The starting design is a nanobody that sits against a MIP18 family-like domain-containing protein, using all three CDRs and a framework residue to engage mostly loops.

Target: MQLKLTAKQIKTKLTEVMDPELNISIVDLGLVYEVKITKNKVHVIMTLTTIGCPLFATIEAQVKDKIKELGINEKDVTLELTFDPPWSMEKMSKKGRAMLGI

Starting nanobody: DVQLVESGGGLVQPGGSLRLSCAASGDNIILIVMGWYRQAPGKQRELVATIRVRGSTEYADSVKGRFTISRDNAKNTVYLQMNSLRPEDTAVYYCNARPLGRDRRGREYWGQGTLVTVSS

Predicted starting complex, target first:
């Protein structure tokens, strides 16, 4: 059963990971670029709004914890941080933009 | 890479009103806190009001009930409506902004200031 997790289900779970300054999910902020699943391994490609954000380690731990709640071992989850393409406000969801009034 | 441009300062009589504006230039930036500080001659710069991007506000006790801070997030602009002005409100007013995800010590932005003079 757990072998049937989809990228969509994982991305939906990641809506529970909140930016601690905004209290808006990293998904609604447009920080999750892609989720790949291969043989029970999960690869998350994501960005930050700025290079050198001190919160990345905290966000990484929360991402892994939330994916672990779906039954995937933390060792089978990798995060790739990229700034290509760079983040922009147009990557935010409609819900995220509404929360900020933009 | 963010510039803050203040406007709206001037000379006003006691009991009068002024509205300050501060527009932030720059693309792809979320300003998590914007606000106003003031500095009278010979005094330390003091907080007047702040407003967070999600709308919560904080005011100095000396201005509560007289000043109202607001922001338009689509324009990255913050406003200070100053009513019932008093001579002790005379100061240079500075716009301040803090972007999301920046080191708090070195990542705030300040405007050049706008003078408010309250005098009969």
């Amino acid at each position: 059963m757990q072998l049937k997790l989809t990228a969509k289900q994982i991305k939906t779970k990641l809506t529970e990971v909140m930016d601690p300054e905004l209290n808006i999910s990293i998904v609604d902020l447009g920080l999750v670029y892609e989720v790949k699943i291969t043989k029970n391994k999960v690869h998350v490609i994501m960005t930050l709004t700025t290079i050198g954000c001190p919160l990345f380690a905290t966000i990484e731990a929360q991402v892994k914890d939330k994916i672990k709640e779906l039954g995937i071992n933390e060792k089978d989850v990798t995060l790739e941080l990229t700034f290509d393409p760079p983040w922009s406000m147009e990557k935010m969801s409609k819900k995220g933009r509404a929360m900020l009034g933009i | 890479d963010v510039q803050l441009v203040e406007s709206g300062g001037g000379l006003v009589q006691p009991g009068g009103s002024l509205r300050l504006s501060c527009a932030a230039s720059g693309d792809n930036i979320i300003l998590i806190v914007m606000g106003w500080y003031r500095q009278a001659p010979g005094k330390q710069r003091e907080l007047v009001a702040t407003i967070r991007v999600r709308g919560s506000t904080e005011y100095a006790d000396s201005v509560k009930g007289r000043f109202t801070i607001s922001r338009d997030n689509a324009k990255n602009t913050v406003y200070l409506q100053m009513n019932s002005l008093r001579p002790e409100d005379t100061a240079v007013y500075y716009c301040n902004a803090r972007p999301l995800g920046r080191d708090r010590r070195g990542r705030e932005y300040w405007g050049q200031g706008t003078l408010v003079t309250v005098s009969s």

Every structure and outcome here comes from computational prediction of the interface, not from measurement. Numbering is sequential along each chain, not an antibody scheme.

In CDR1, Asn28 rests on target Ser88, Ile30 on target Leu22, Trp87 and Leu100, and Ile32 on target Glu21 and Leu22. In CDR2, Arg54 hydrogen-bonds to the backbone of target Leu22 and Asn23, while Val53 meets target Leu100, whose backbone bonds to framework Asn73. CDR3 gathers around target Glu21: Arg98 forms a salt bridge with it, Gly101 offers a backbone hydrogen bond, and the binder's own Leu100 lies against it and target Leu22 and Thr49.

N28S+R102L+D103L comes out ahead in the prediction and becomes the current lead. Binder Arg102 and Asp103 had no steady partners. Leu102 now nestles among target Asp19, Leu31, Leu48, Leu55 and Ile59 and pairs backbones with Thr49, while binder Leu103 reaches target Trp87. Ser28 adds a hydrogen bond to the target's Met89 backbone, and Arg54 loses its bond to target Asn23. Covering a hydrophobic patch plausibly helps, though no substitution is isolated.

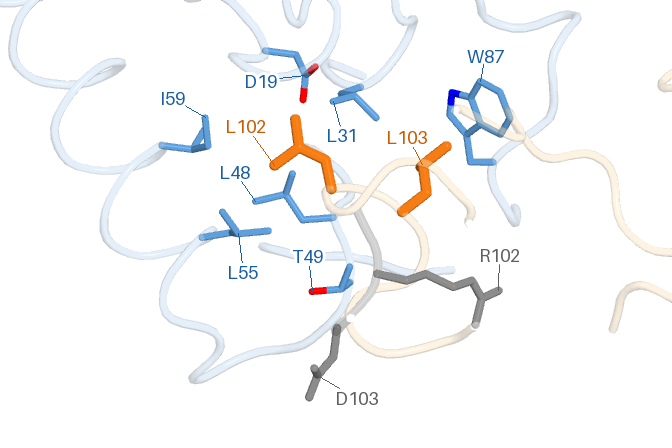
R102L+D103L near target Leu31, Leu55 and Trp87, with old side chains gray, new ones orange and target residues blue. In every panel, a dashed line is a polar contact in that particular model; some don't hold up in repeat predictions, and the text doesn't count them.

I29M+V33A+G101A scores above the current lead and replaces it. Binder position 29 still only grazes target Trp87 and Met89, position 33 has no steady contact, and Ala101 keeps the backbone bond to target Glu21. These contacts do not explain the gain.

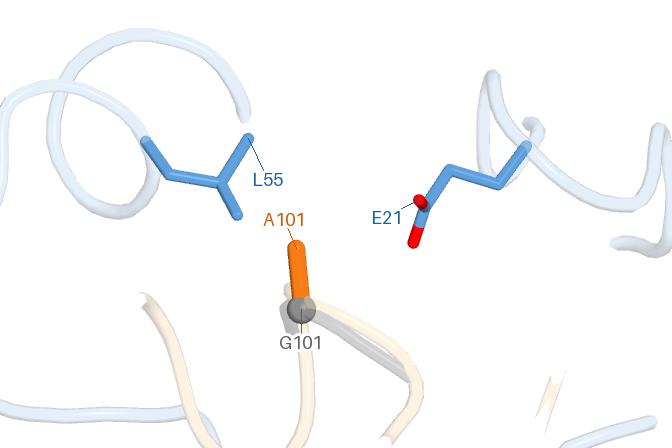
G101A beside target Glu21 and Leu55.

With I32M+L102I+L103F, the modelled interface deteriorates sharply. The binder can no longer be placed reliably. All three positions stay hydrophobic, so shape may matter: isoleucine branches closer to the backbone than Leu102 does, and phenylalanine brings more bulk to target Leu31 and Trp87.

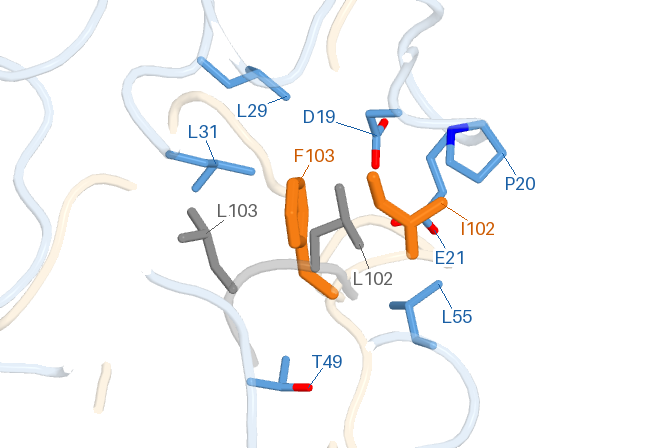
L102I+L103F overlaid on the earlier pose, near target Leu31, Thr49 and Leu55.

I30L falls behind in the prediction. In the current lead, Ile30 contacts target Trp87, Met92 and Leu100; leucine keeps the others but loses Met92. Isoleucine's branching seems to fit this hydrophobic spot better.

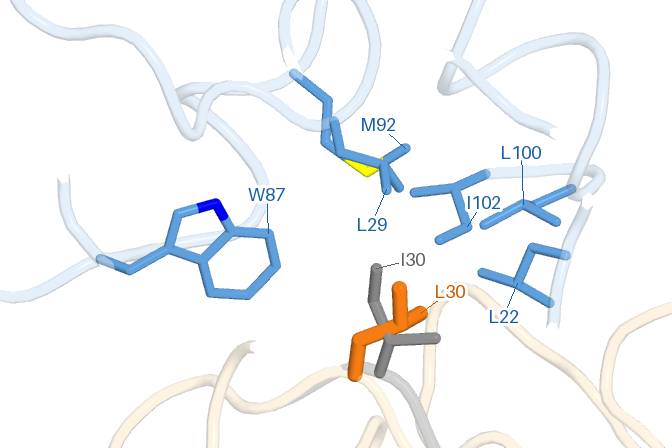
I30L among target Trp87, Met92 and Leu100.

I32L+R54M+L102K scores far below the current lead. No dependable pose emerges. Methionine cannot reproduce Arg54's hydrogen bond to target Leu22, and lysine would bring charge into Leu102's largely nonpolar pocket. Either could contribute, as could reshaping binder position 32.

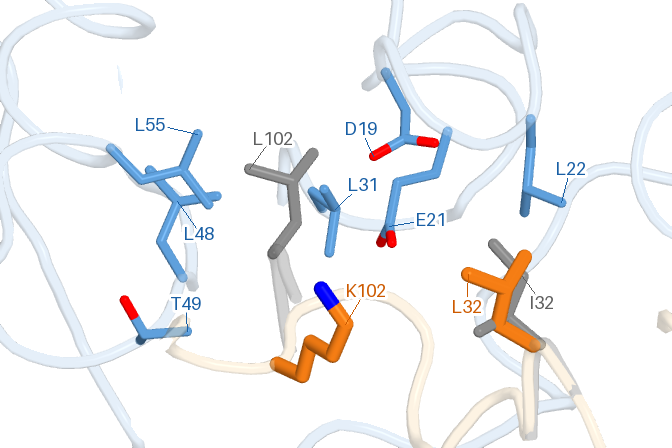
I32L+L102K overlaid on the earlier pose, near target Glu21, Leu22 and Leu48.

A101G comes out about level in the prediction, and Ala101 stays. Both residues bond to target Glu21 through their backbone, so the methyl group appears dispensable. The earlier gain therefore probably owes more to I29M, V33A or both.

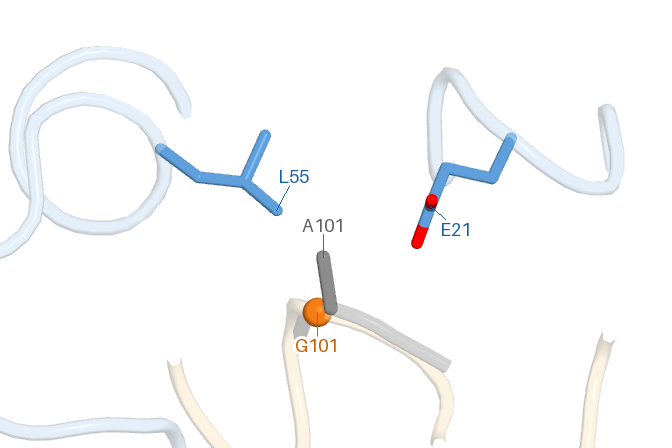
A101G next to target Glu21 and Leu55.

R52Y+R54Y+L103Y lands far behind in the prediction, with its placement uncertain. Binder Arg52 only brushed target Glu21, but Arg54 bonded to target Leu22 and leaned on target Leu100, and Leu103 covered target Leu31 and Trp87. Rigid aromatic rings may be poor replacements at these sites.

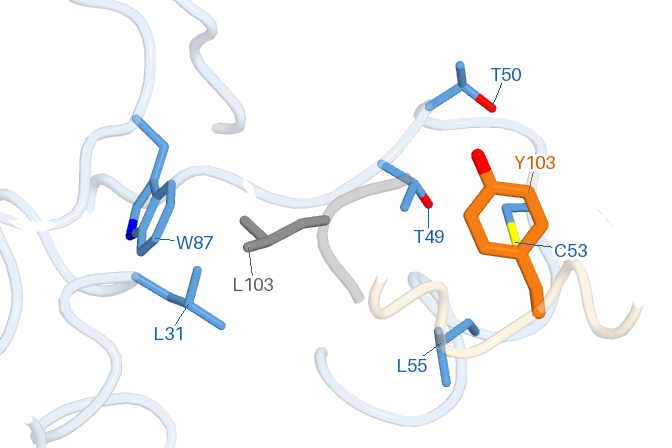
L103Y overlaid on the earlier pose, near target Leu31 and Trp87.

R54E alone makes the modelled interface deteriorate severely. The prediction settles on no trustworthy pose. Arginine can donate a hydrogen bond to the backbone of target Leu22, whereas glutamate cannot, and it also puts negative charge near a target loop carrying Asp19 and Glu21. Both effects may contribute.

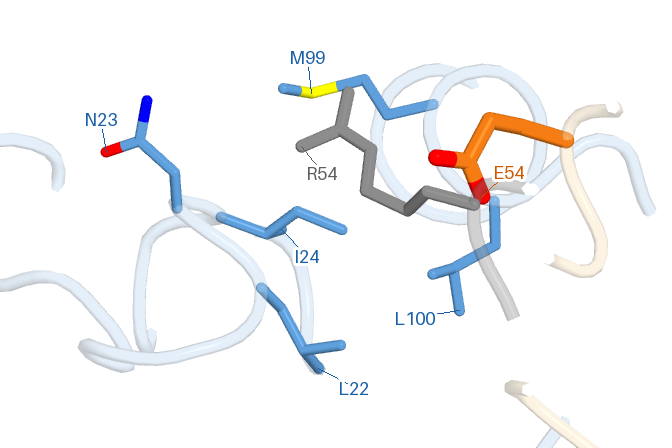
R54E near target Leu22, Asn23 and Leu100.

I32R+L102R+L103G scores far below the current lead and cannot be positioned with confidence. It removes hydrophobic side chains from target Leu22, the Leu48 pocket and Trp87 at once, probably giving up too much nonpolar packing.

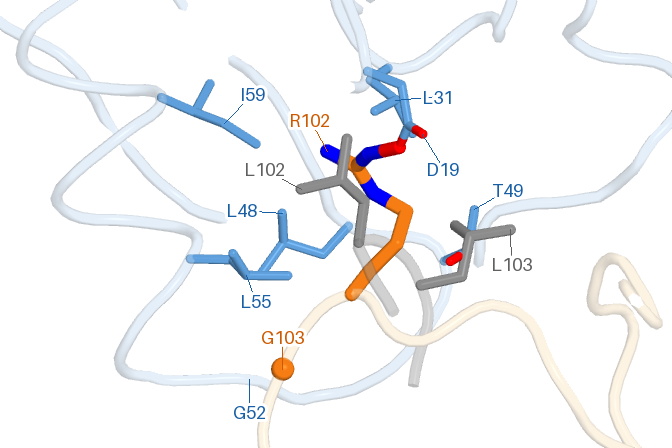
L102R+L103G near target Leu31, Leu48 and Leu55.

S28R+V53I+L102M comes out far behind in the prediction. Binder Ile53 still meets target Leu100, and Met102 keeps the pocket contacts while adding a hydrogen bond to target Thr49. The visible loss is at binder position 28, where arginine rests on target Met89 but gives up the backbone bond and the Ser88 contact. That makes S28R a suspect without clearing the others.

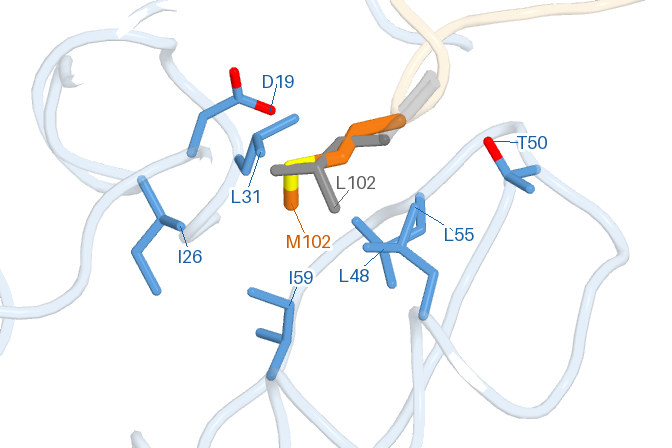
L102M among target Leu31, Leu48, Leu55 and Ile59.

Under S28Y+A101F+L103I, the modelled interface deteriorates greatly. Binder Tyr28 loses the bond to target Met89, Phe101 trades the target Glu21 bond for contact with Leu55, and Ile103 leaves target Leu31 and Trp87. Elsewhere, binder Arg54 picks up target Met99 and Arg105 loses target Cys53. The pattern suggests that CDR3 has shifted.

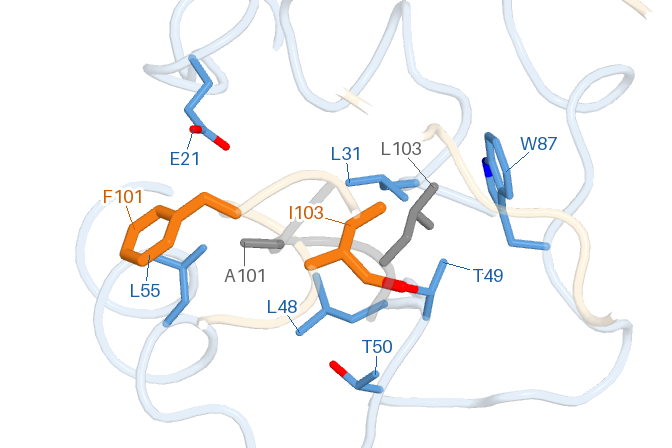
A101F+L103I near target Glu21, Leu55 and Trp87.

S28R+R52L+R98M also scores far below the current lead, leaving no reliable pose. It removes Arg98's salt bridge to target Glu21, the nearby charge of binder Arg52, and the Ser28 hydroxyl. Lost polar pairing is a likely cause, but the salt bridge's share is unknown.

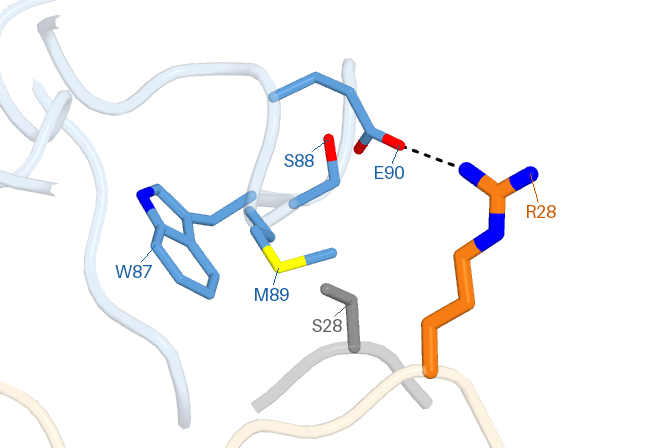
S28R beside target Ser88, Met89 and Glu90.

I30W+R54W+R105I finishes far behind in the prediction, its binding mode unresolved. Tryptophan may crowd Ile30's site by target Trp87 and Met92. The variant also sacrifices Arg54 and alters binder position 105, which lay against target Thr49 and Cys53.

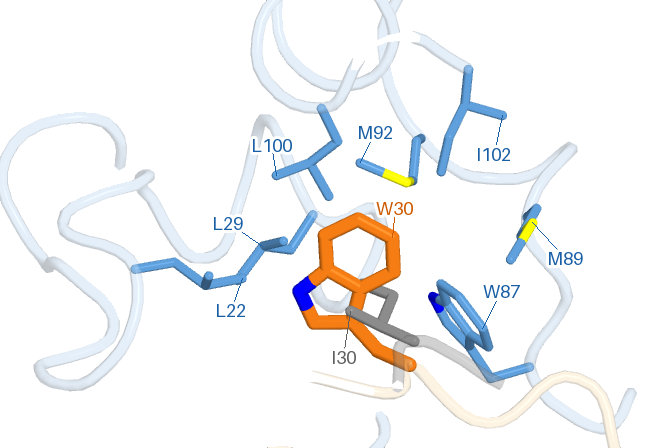
I30W overlaid on the earlier pose, among target Trp87, Met92 and Leu100.

I32P+L103E+R104P scores far below the current lead, again without a credible placement. Prolines could distort the binder's loops, even though Arg104 hardly touched target Thr49, and glutamate is a poor chemical match for target Leu31 and Trp87.

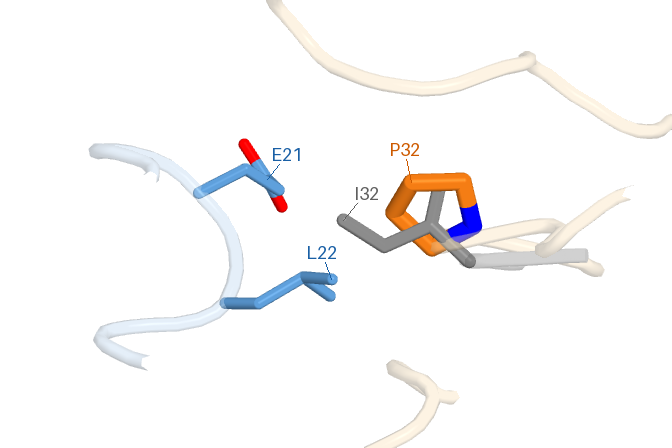
I32P beside target Glu21 and Leu22.

With M29I+I32R+L102R, the modelled interface deteriorates drastically, and no clear pose remains. Binder Ile29 and Arg102 were compatible with a pose in the starting design, so arginine at position 32, against target Glu21 and Leu22, may compound the loss of Leu102's packing.

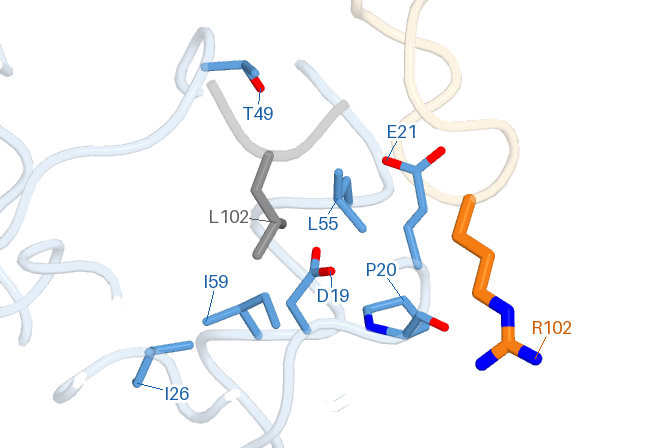
L102R overlaid on the earlier pose, near target Asp19, Leu55 and Ile59.

S28V comes out far behind in the prediction. Valine touches target Met89 but loses serine's hydrogen bond to that backbone and its contact with target Ser88. Because this substitution stands alone, it argues that a small polar side chain matters here, consistent with the arginine and tyrosine variants.

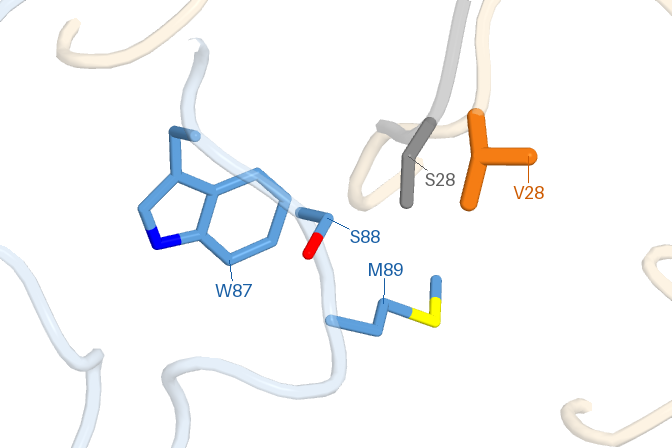
S28V beside target Trp87, Ser88 and Met89.

With R105F, the modelled interface improves, and the variant becomes the current lead. Binder Phe105 keeps arginine's contacts with target Thr49 and Cys53, reaches target Leu55, and bonds to Thr49 through its own backbone. The ring plausibly extends the hydrophobic cover begun by Leu102 and seats the loop more closely.

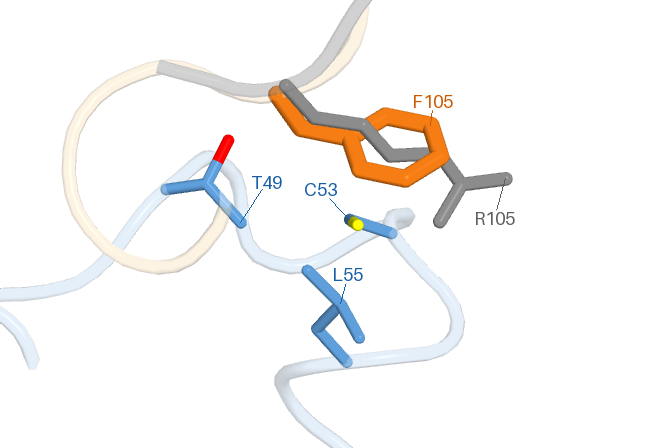
R105F against target Thr49, Cys53 and Leu55.

The best design overall carries N28S+I29M+V33A+G101A+R102L+D103L+R105F. It scores far above the start, with a confidently predicted interface.

Final nanobody: DVQLVESGGGLVQPGGSLRLSCAASGDSMILIAMGWYRQAPGKQRELVATIRVRGSTEYADSVKGRFTISRDNAKNTVYLQMNSLRPEDTAVYYCNARPLALLRFGREYWGQGTLVTVSS

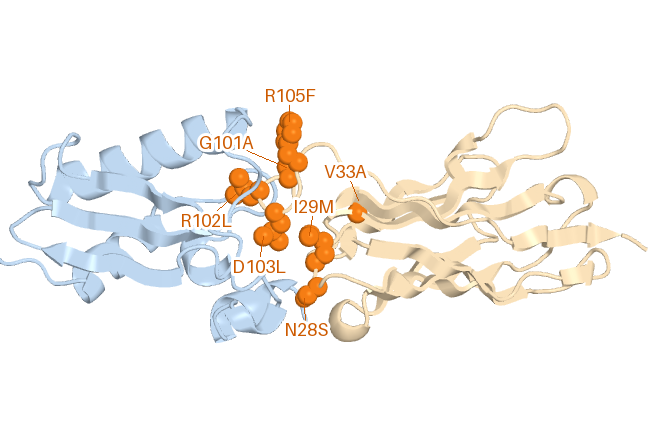
The final complex, with the target pale blue, the binder pale orange and the substituted side chains as orange spheres.

Against this target, the predictions favor a hydrophobic CDR3 held by backbone hydrogen bonds to target Glu21 and Thr49. Binder Leu102 fills the pocket lined by target Leu31, Leu48, Leu55 and Ile59, Leu103 covers target Trp87, and Phe105 lies over target Cys53 and Leu55. Alanine or glycine serves at binder position 101.

Outside CDR3, single substitutions support a small hydrogen-bonding serine at 28, isoleucine over leucine at 30, and arginine over an acid at 54. The binder's Ile32, Val53, Asn73, Arg98 and Leu100 also make contacts, but none is tested alone. The predictions disfavor bulky or nonpolar residues at 28 and negative charge at 54. On the weaker evidence of combined substitutions, they also discourage charge at 32, 102 or 103, prolines in the contact loops, and large rings at 30, 54, 101 or 103.